Designing a minibinder against an Rrf2 family transcriptional regulator

The target was a transcriptional regulator of the Rrf2 family from Desulfovibrionaceae, and the sequence used may represent one domain of it.

Target sequence: MKLTTRSRYGTRMILDMALHGQNGPVRIKDIAARQGVSVKYLEKLVRDLKEAGFVRSRRGPRGGHELDKPLDAISVGAIVRALEGDLSLVECADEAGPCPRQADCLTRGVWMEAARAMHEKLDSITLADLVAGATGCALGANAEPVAI

The binder was a three-helix protein of 68 residues.

Starting sequence: SPAERIVYLYLSFMNSEAVFQETRQEAIRIRRAQRGGDDDEDEDEDQEAIFAITDELMQARFLAKFLQ

Here is the predicted structure of the unmutated complex.
């Protein structure tokens, strides 16, 4: 599994809800405009985030989407797993398939440890940490996004 | 450790806005070549295709740069 555009924009969407949700649910069209991506793309991501329990929808003229958990209960690792599945850096680390060379078998342990370390690192970062650290990536198409 | 260094490099590479946008521009060029310049697809469908190509390019670039 890899970090993809799904993780990039899905994490930004949840952060947008955290930063822009003080006055009620946030509309996907507003998130899309701030992030420079299509509504249809974000609607697919929000579906997965709702299934994972991070987001809930509200109906009506003041409706939209909002977080369904406290900021300190949402880790970046959990968001990424909801959008990407298990984390892996390379295909060899994901499978017990044949190693094309003997040296590749010796390095497989490093890739498996890297996958574990990535899960651990991302789980140590909460949405609360991202909100506290926001310094110019305030939930829009910004030149300097919040590093994850 | 080697594993922690790989994670650091991967996260730094994958989260770089400059690398992402450069890679996305290449993906746009590839997508246009695949379609022969035909612009009949709607913008939303084209965006998903471009992001899929971008994701493949980002992975390949990481591997080529850091894991040769």
């Amino acid at each position: 599994m890899k970090l993809t555009t799904r993780s990039r924009y899905g994490t930004r969407m949840i952060l947008d809800m955290a930063l822009h949700g003080q006055n009620g649910p946030v509309r996907i069209k507003d998130i899309a405009a701030r992030q420079g991506v299509s509504v249809k793309y974000l609607e697919k991501l929000v579906r997965d985030l709702k299934e994972a329990g991070f987001v809930r929808s509200r109906r009506g003229p003041r409706g939209g989407h909002e977080l369904d958990k406290p900021l300190d209960a949402i880790s970046v690792g959990a968001i990424v797993r909801a959008l990407e599945g298990d984390l892996s850096l390379v295909e060899c680390a994901d499978e017990a398939g044949p190693c094309p060379r003997q040296a590749d078998c010796l390095t497989r342990g490093v890739w498996m440890e890297a996958a574990r370390a990535m899960h651990e690192k991302l789980d140590s970062i909460t949405l609360a940490d991202l909100v506290a650290g926001a310094t110019g990536c305030a939930l829009g198409a910004n030149a300097e996004p919040v590093a994850i | 450790s080697p594993a922690e260094r790989i994670v650091y490099l991967y996260l730094s590479f994958m989260n770089s806005e400059a690398v992402f946008q450069e890679t996305r521009q290449e993906a746009i060029r590839i997508r246009r070549a695949q379609r022969g310049g035909d612009d009949d697809e709607d913008e939303d469908e084209d965006q998903e295709a471009i992001f899929a190509i971008t994701d493949e390019l980002m992975q390949a670039r990481f591997l080529a740069k850091f894991l040769q």

The site spanned the target's N-terminal segment (Met1 to Arg12), the stretch from Val37 to Lys44, and a helical face from Glu113 to Leu122. It combined hydrophobic side chains with exposed backbone and several basic residues. All structures and rankings here were computed, and none was checked by experiment.

Each variant was made from the best design so far, called the parent, and compared with it. Mutations always refer to the binder.

The first variant combined Y10L, E17Y, Q47E and F51Q and ranked far worse, with no reliable bound structure. In the parent, the binder's Tyr10 hydrogen-bonded to the backbone of target Leu3, and its Glu17 formed salt bridges with target Arg8 and Arg12. Binder Gln47 hydrogen-bonded to target Ser38, while Phe51 lay against the target's Thr5, Tyr9, Val37 and Tyr41. With all these changed together, no single mutation could be blamed.

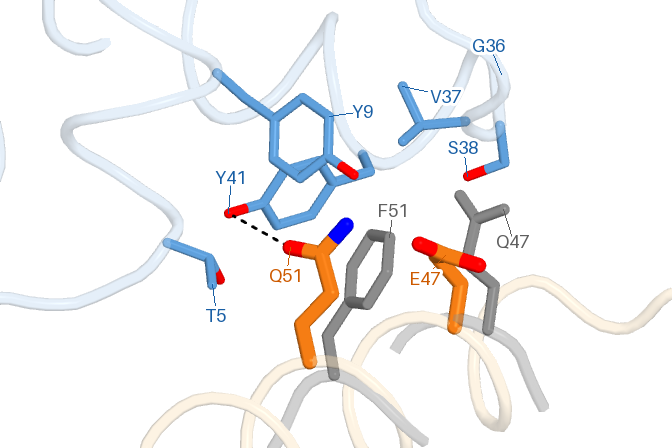
F51Q and Q47E near target Tyr9, Val37, Ser38 and Tyr41, with old side chains gray, new ones orange and target residues blue. In every panel, a dashed line is a polar contact in that particular model; the text follows the consensus of the predictions, so the two can differ.

L11Y, E17R, F20H and F51Y also ranked far worse and could not be placed with confidence. Binder Leu11 had touched target Leu122, and Phe20 had rested on the target's Thr5, Arg8 and Tyr9. Their replacements were more polar, and E17R put a positive charge where the target's arginines would probably repel it.

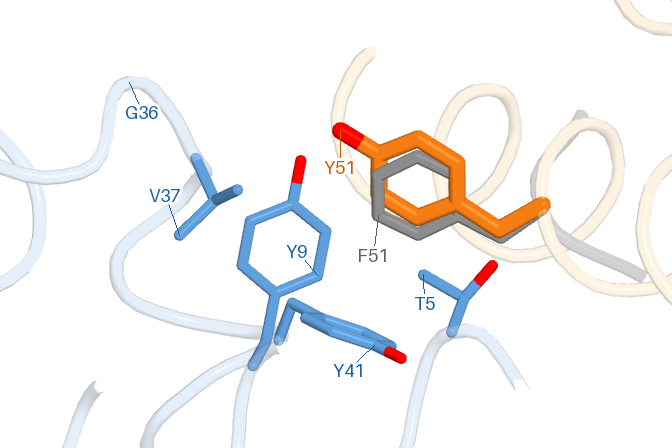
F51Y beside target Thr5, Tyr9, Val37 and Tyr41.

A variant carrying A3G, I6F, F20Y and F51I ranked worse. The binder's new Phe6 reached target Leu89 and Trp111, and Tyr20 added a hydrogen bond to target Thr5. However, Gly3 only grazed the target helix, Ile51 missed target Tyr9 and Val37, and binder Gln47 lost its contacts. These losses apparently outweighed the gains.

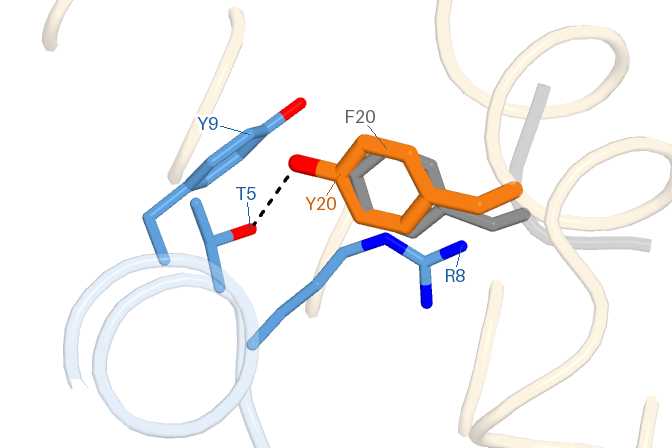
F20Y with target Thr5, Arg8 and Tyr9.

Y10N, N15H, Q47M and Q59L together ranked far worse. The short Asn10 of the binder touched target Met1 instead of Leu3 and Met118. Binder Met47 stayed against target Ser38 but without hydrogen bonds, and Leu59 left target Lys2. Both packing and polar contacts had been given up.

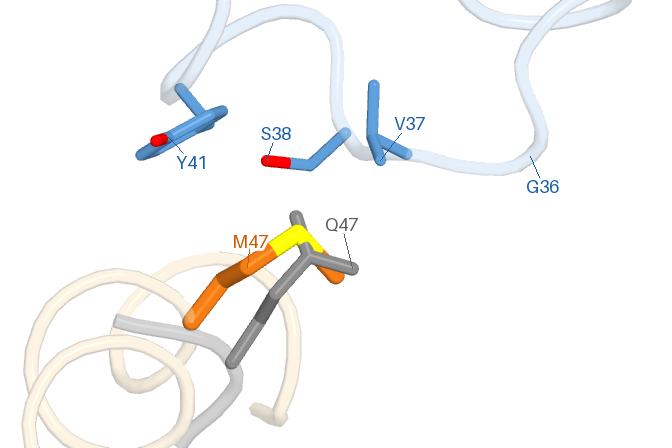
Q47M near target Val37, Ser38 and Tyr41.

The pair S16T and D55S ranked far worse. In helix 3, binder Asp55 had hydrogen-bonded to the backbone and side chain of target Thr5, whereas serine kept only the backbone bond. A carboxylate is a good acceptor at the start of a helix, where Thr5 sat. Binder Ser16 had scarcely met the target, so D55S was the likelier cause, although threonine could have disturbed the loop.

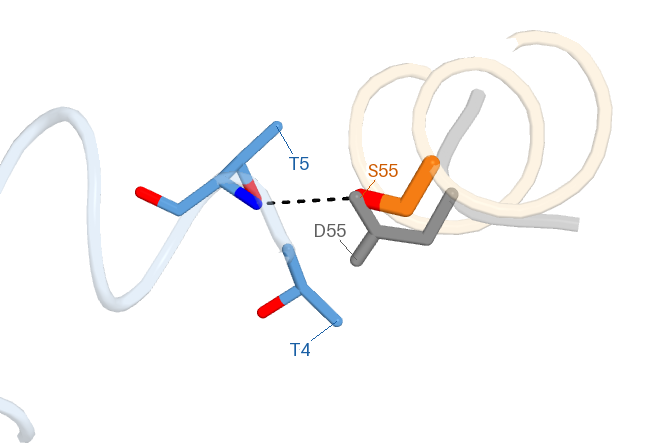
D55S beside target Thr4 and Thr5.

With Y10F, E17Q and F20L, the design ranked far worse and had no dependable pose. These modest-looking mutations removed the hydroxyl available to the backbone of target Leu3, the charge facing target Arg8 and Arg12, and the ring lying on target Tyr9. Similar size or chemical class did not guarantee a safe substitution.

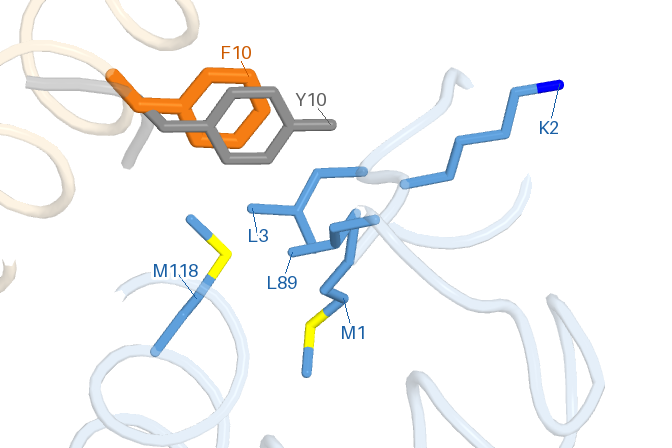
Y10F among target Met1, Lys2, Leu3, Leu89 and Met118.

V7I, F51I and L67M likewise ranked far worse, leaving the pose uncertain. Binder Val7 had fitted against target Ala114, Ala117 and Met118, where an extra carbon may have been too much. F51I had reduced packing in an earlier variant, and binder Leu67 had no regular partner on the target.

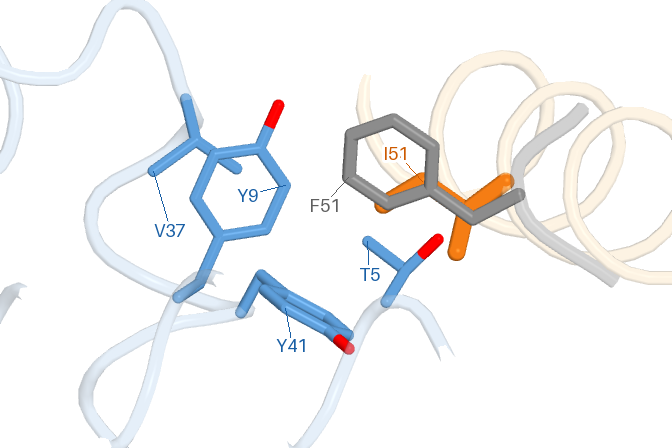
F51I with target Thr5, Tyr9, Val37 and Tyr41.

The combination Y10F, N15D, Q47D and F51M ranked far worse. Binder Phe10 still covered target Leu3 and Met118 but made no backbone hydrogen bond, which suggested a role for the tyrosine hydroxyl. Binder Asp47 kept the bonds to target Ser38, but neither it nor Met51 reached target Val37.

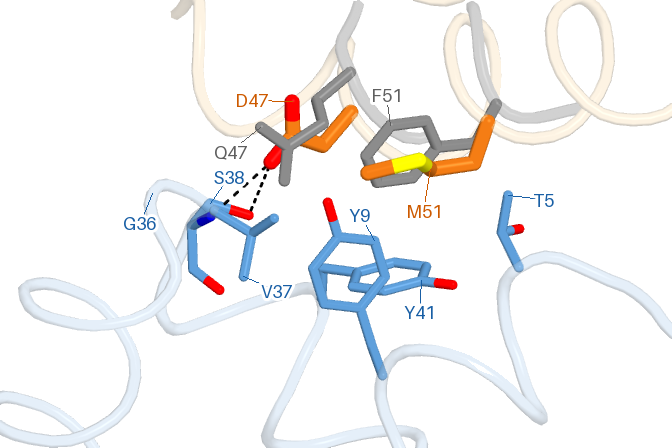
F51M and Q47D near target Thr5, Tyr9, Val37, Ser38 and Tyr41.

V7R with S16Y ranked far worse, and no trustworthy complex emerged. A long, charged arginine was probably ill suited to the nonpolar patch around target Ala114 and Met118, though the bulky tyrosine in the binder's loop may have contributed.

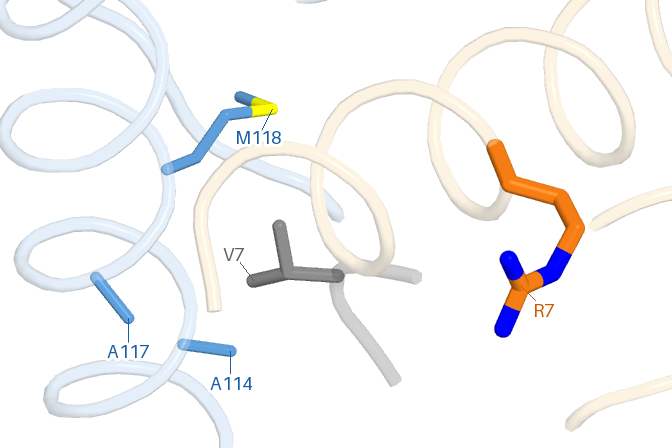
V7R laid onto the parent's pose, with target Ala114, Ala117 and Met118.

The variant with M14E, Q59Y and L67Q ranked far worse, again without a settled pose. Binder Met14 had bonded to target Arg8 through its backbone, which glutamate could also do, so that contact did not explain the result. A new charge in helix 1, or a large ring beside target Lys2, may have been unfavorable.

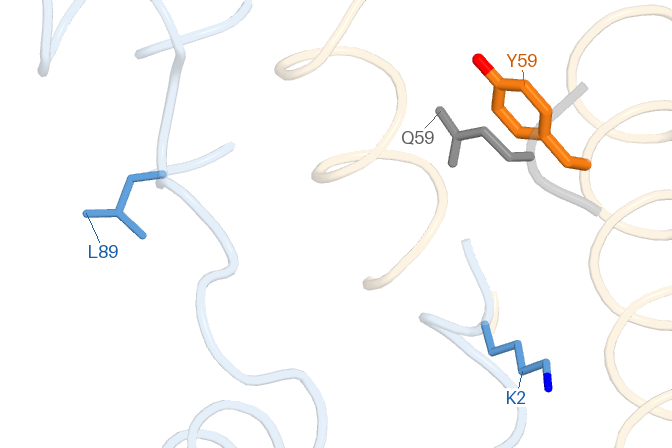
Q59Y near target Lys2 and Leu89.

D55L and L63Y ranked far worse and gave no credible binding mode. Binder Leu63 had made no lasting contact. A leucine side chain cannot accept the hydrogen bonds that binder Asp55 received from target Thr5, making D55L the more plausible cause.

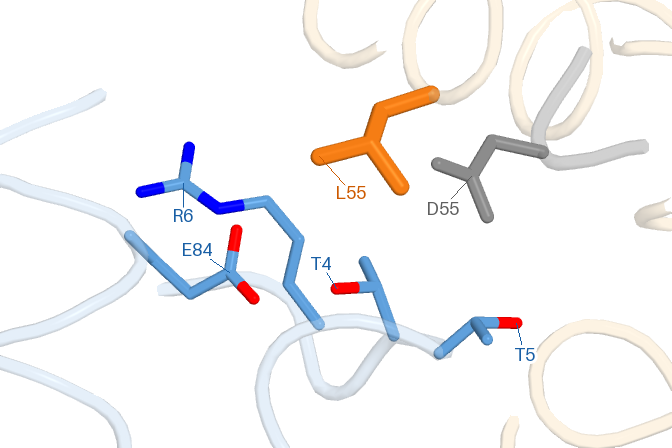
D55L with target Thr4, Thr5, Arg6 and Glu84.

E48L and L67F left the ranking about level, and the parent was kept. In helix 3, Leu48 exchanged a salt bridge with target Lys44 for packing against that lysine and target Tyr41, while Phe67 reached target Trp111. Either the salt bridge mattered little or the new packing compensated.

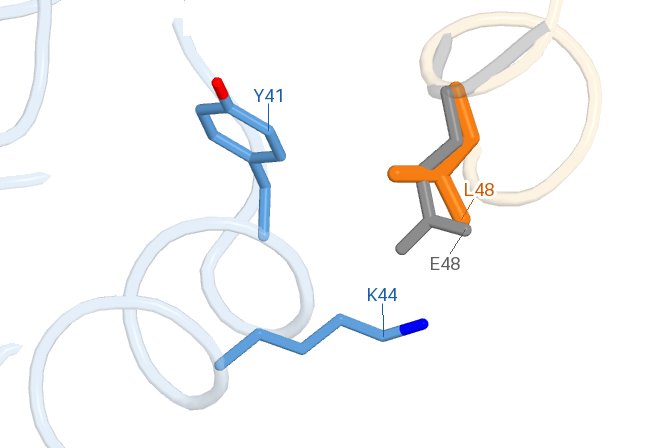
E48L beside target Tyr41 and Lys44.

Q59H with L63E ranked better and became the parent. Binder His59 kept the glutamine's contact with target Lys2 and added a hydrogen bond to the backbone of target Leu3, although binder Ile6 slipped off target Ala114. The new bond was a plausible source of the gain. Binder Glu63 made no consistent contact, but an effect from replacing its hydrophobic predecessor could not be excluded.

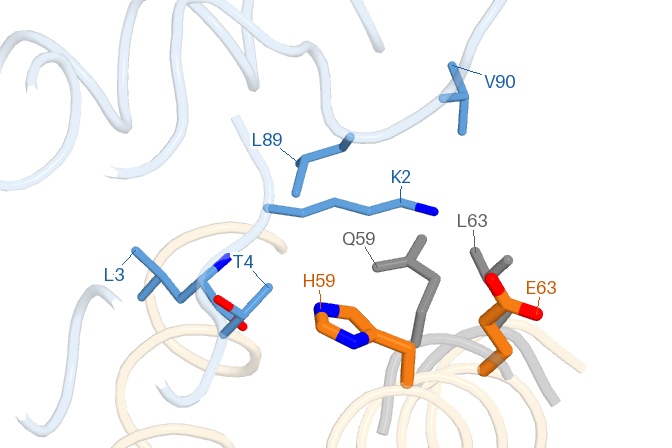
Q59H and L63E near target Lys2, Leu3, Thr4, Leu89 and Val90.

Y8D, M14L, Q25R and E48A ranked much the same as this parent and were not retained. In helix 1, Asp8 formed a new salt bridge with target Lys121, and Leu14 packed against target Leu3 but lacked the backbone bond to target Arg8. Binder Ala48 gave up the salt bridge to target Lys44. Gains and losses may have cancelled.

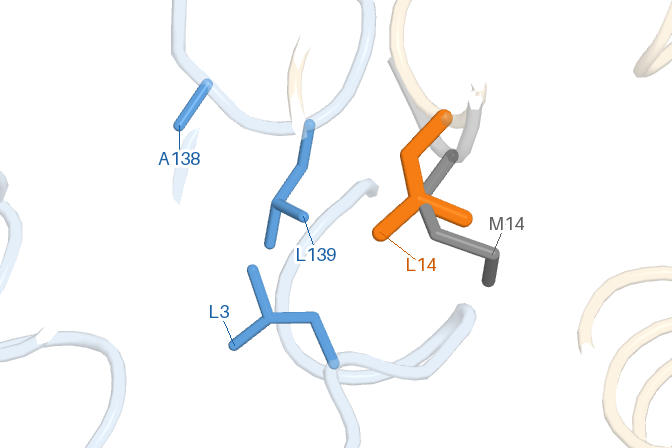
M14L with target Leu3, Ala138 and Leu139.

Y8D, now with N15S, R24L and I50V, ranked better, and all four were carried forward. Binder Asp8 again paired with target Lys121, which now also touched binder Leu11. Binder Ser15 settled against target Ala147, while Leu24 and Val50 stayed clear of the target. Adding the salt bridge without sacrificing other contacts may have helped, but Y8D was never tested alone.

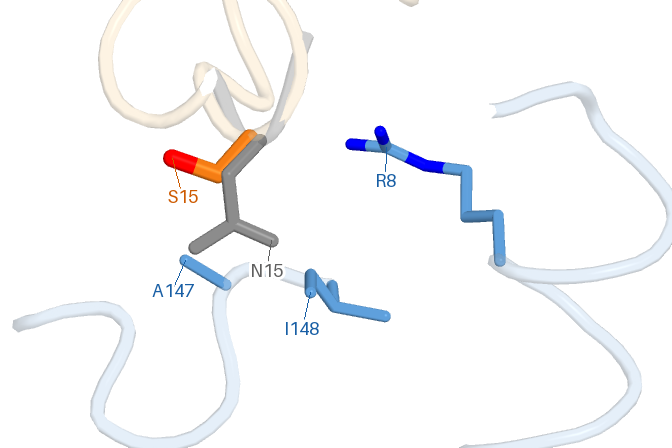
N15S near target Arg8, Ala147 and Ile148.

P2R, S12A and E56R made no appreciable difference to the ranking, so the parent stood. None of these binder positions held a stable contact before or after, consistent with their tolerance even of a charge reversal.

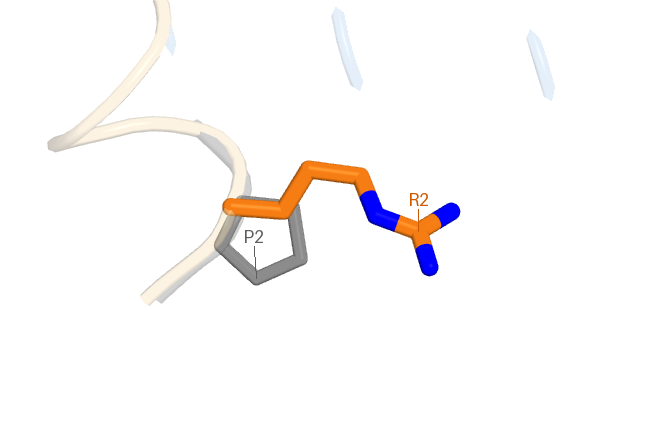
P2R, with no target residue close enough to be drawn.

D38R, D46F and F66Y ranked better and gave a new parent. None of the three engaged the target, although the binder's Asp44 gained a hydrogen bond to target Ser38. The contacts did not readily explain the improvement. Removing negative charges from the binder's acidic loop and the start of helix 3 may have steadied that region.

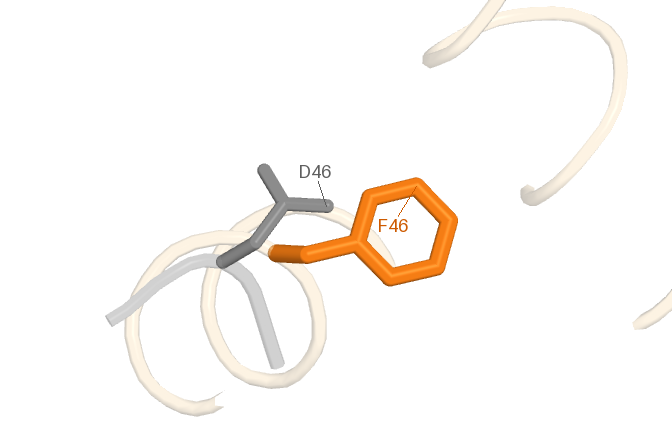
D46F, with no target residue near enough to be shown.

For D8E, F20W and Q47L the ranking hardly moved, and they were set aside. Binder Glu8 lost the salt bridge to target Lys121, and Trp20 touched target Thr5 and Arg8 but not Tyr9. Binder Leu47 replaced the hydrogen bonds to target Ser38 with packing that extended to target Tyr41. Neither those bonds nor the salt bridge appeared indispensable in this setting.

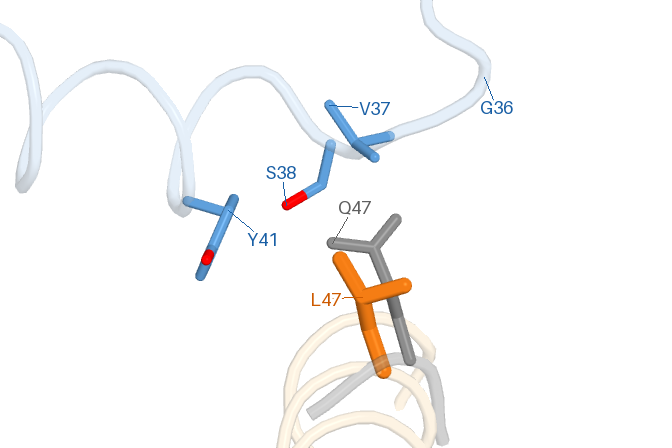
Q47L beside target Val37, Ser38 and Tyr41.

Y10R, Q47N and D55N ranked far worse. Binder Arg10 still touched target Met118 but lost Leu3 altogether. The shorter Asn47 barely reached target Ser38, and the bond from binder Asp44 to that serine disappeared. Binder Asn55 preserved the hydrogen bonds to target Thr5, so the visible damage lay elsewhere, though the loss of its charge may also have counted.

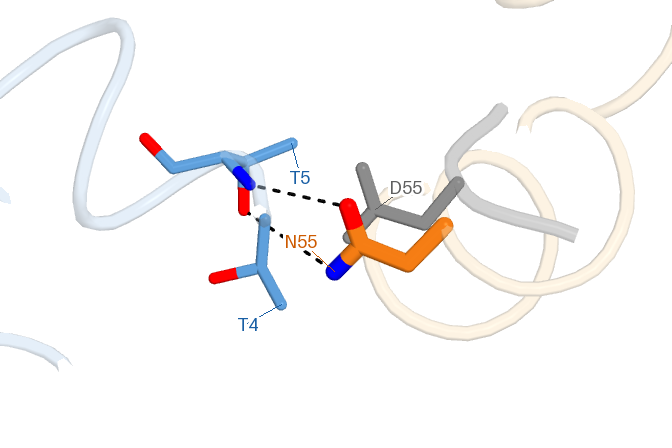
D55N with target Thr4 and Thr5.

The best design overall carried Y8D, N15S, R24L, D38R, D46F, I50V, Q59H, L63E and F66Y. It ranked far better than the starting design, and its interface was predicted with confidence.

Final sequence: SPAERIVDLYLSFMSSEAVFQETLQEAIRIRRAQRGGRDDEDEDEFQEAVFAITDELMHARFEAKYLQ

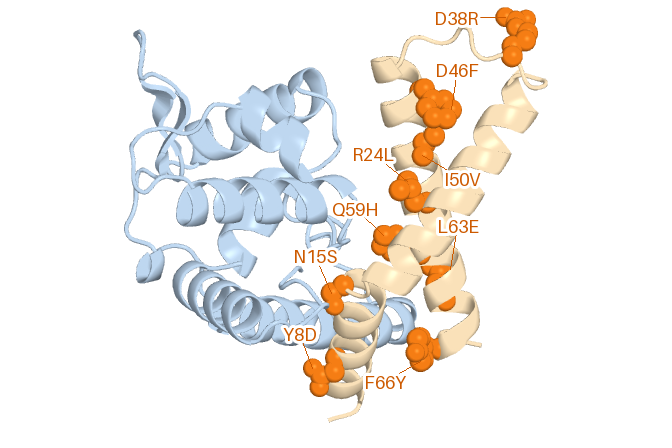
The final complex, with the target pale blue, the binder pale orange and side chains that differ from the start as orange spheres.

The predictions favored a binder that gripped the target's N-terminal segment with hydrogen bonds and surrounded them with fitted hydrophobic packing. In the binder, this meant Tyr10 and His59 bonding to the backbone of target Leu3, Asp55 accepting bonds from target Thr5, and Glu17 facing target Arg8 and Arg12. It also meant the compact Val7 against target Ala114 and Met118, an aromatic ring at position 20 over target Thr5 and Arg8, and Phe51 spanning target Tyr9, Val37 and Tyr41.

The edges allowed more freedom. Binder Asp8 suited target Lys121, position 47 accommodated glutamine or leucine, and position 48 tolerated the loss of its charge. The predictions argued against replacing binder Tyr10 or Asp55, enlarging Val7, neutralizing or reversing Glu17, and altering Phe51, since every variant that did so ranked worse. Because mutations always came in groups, these preferences remained inferences from the recurring patterns.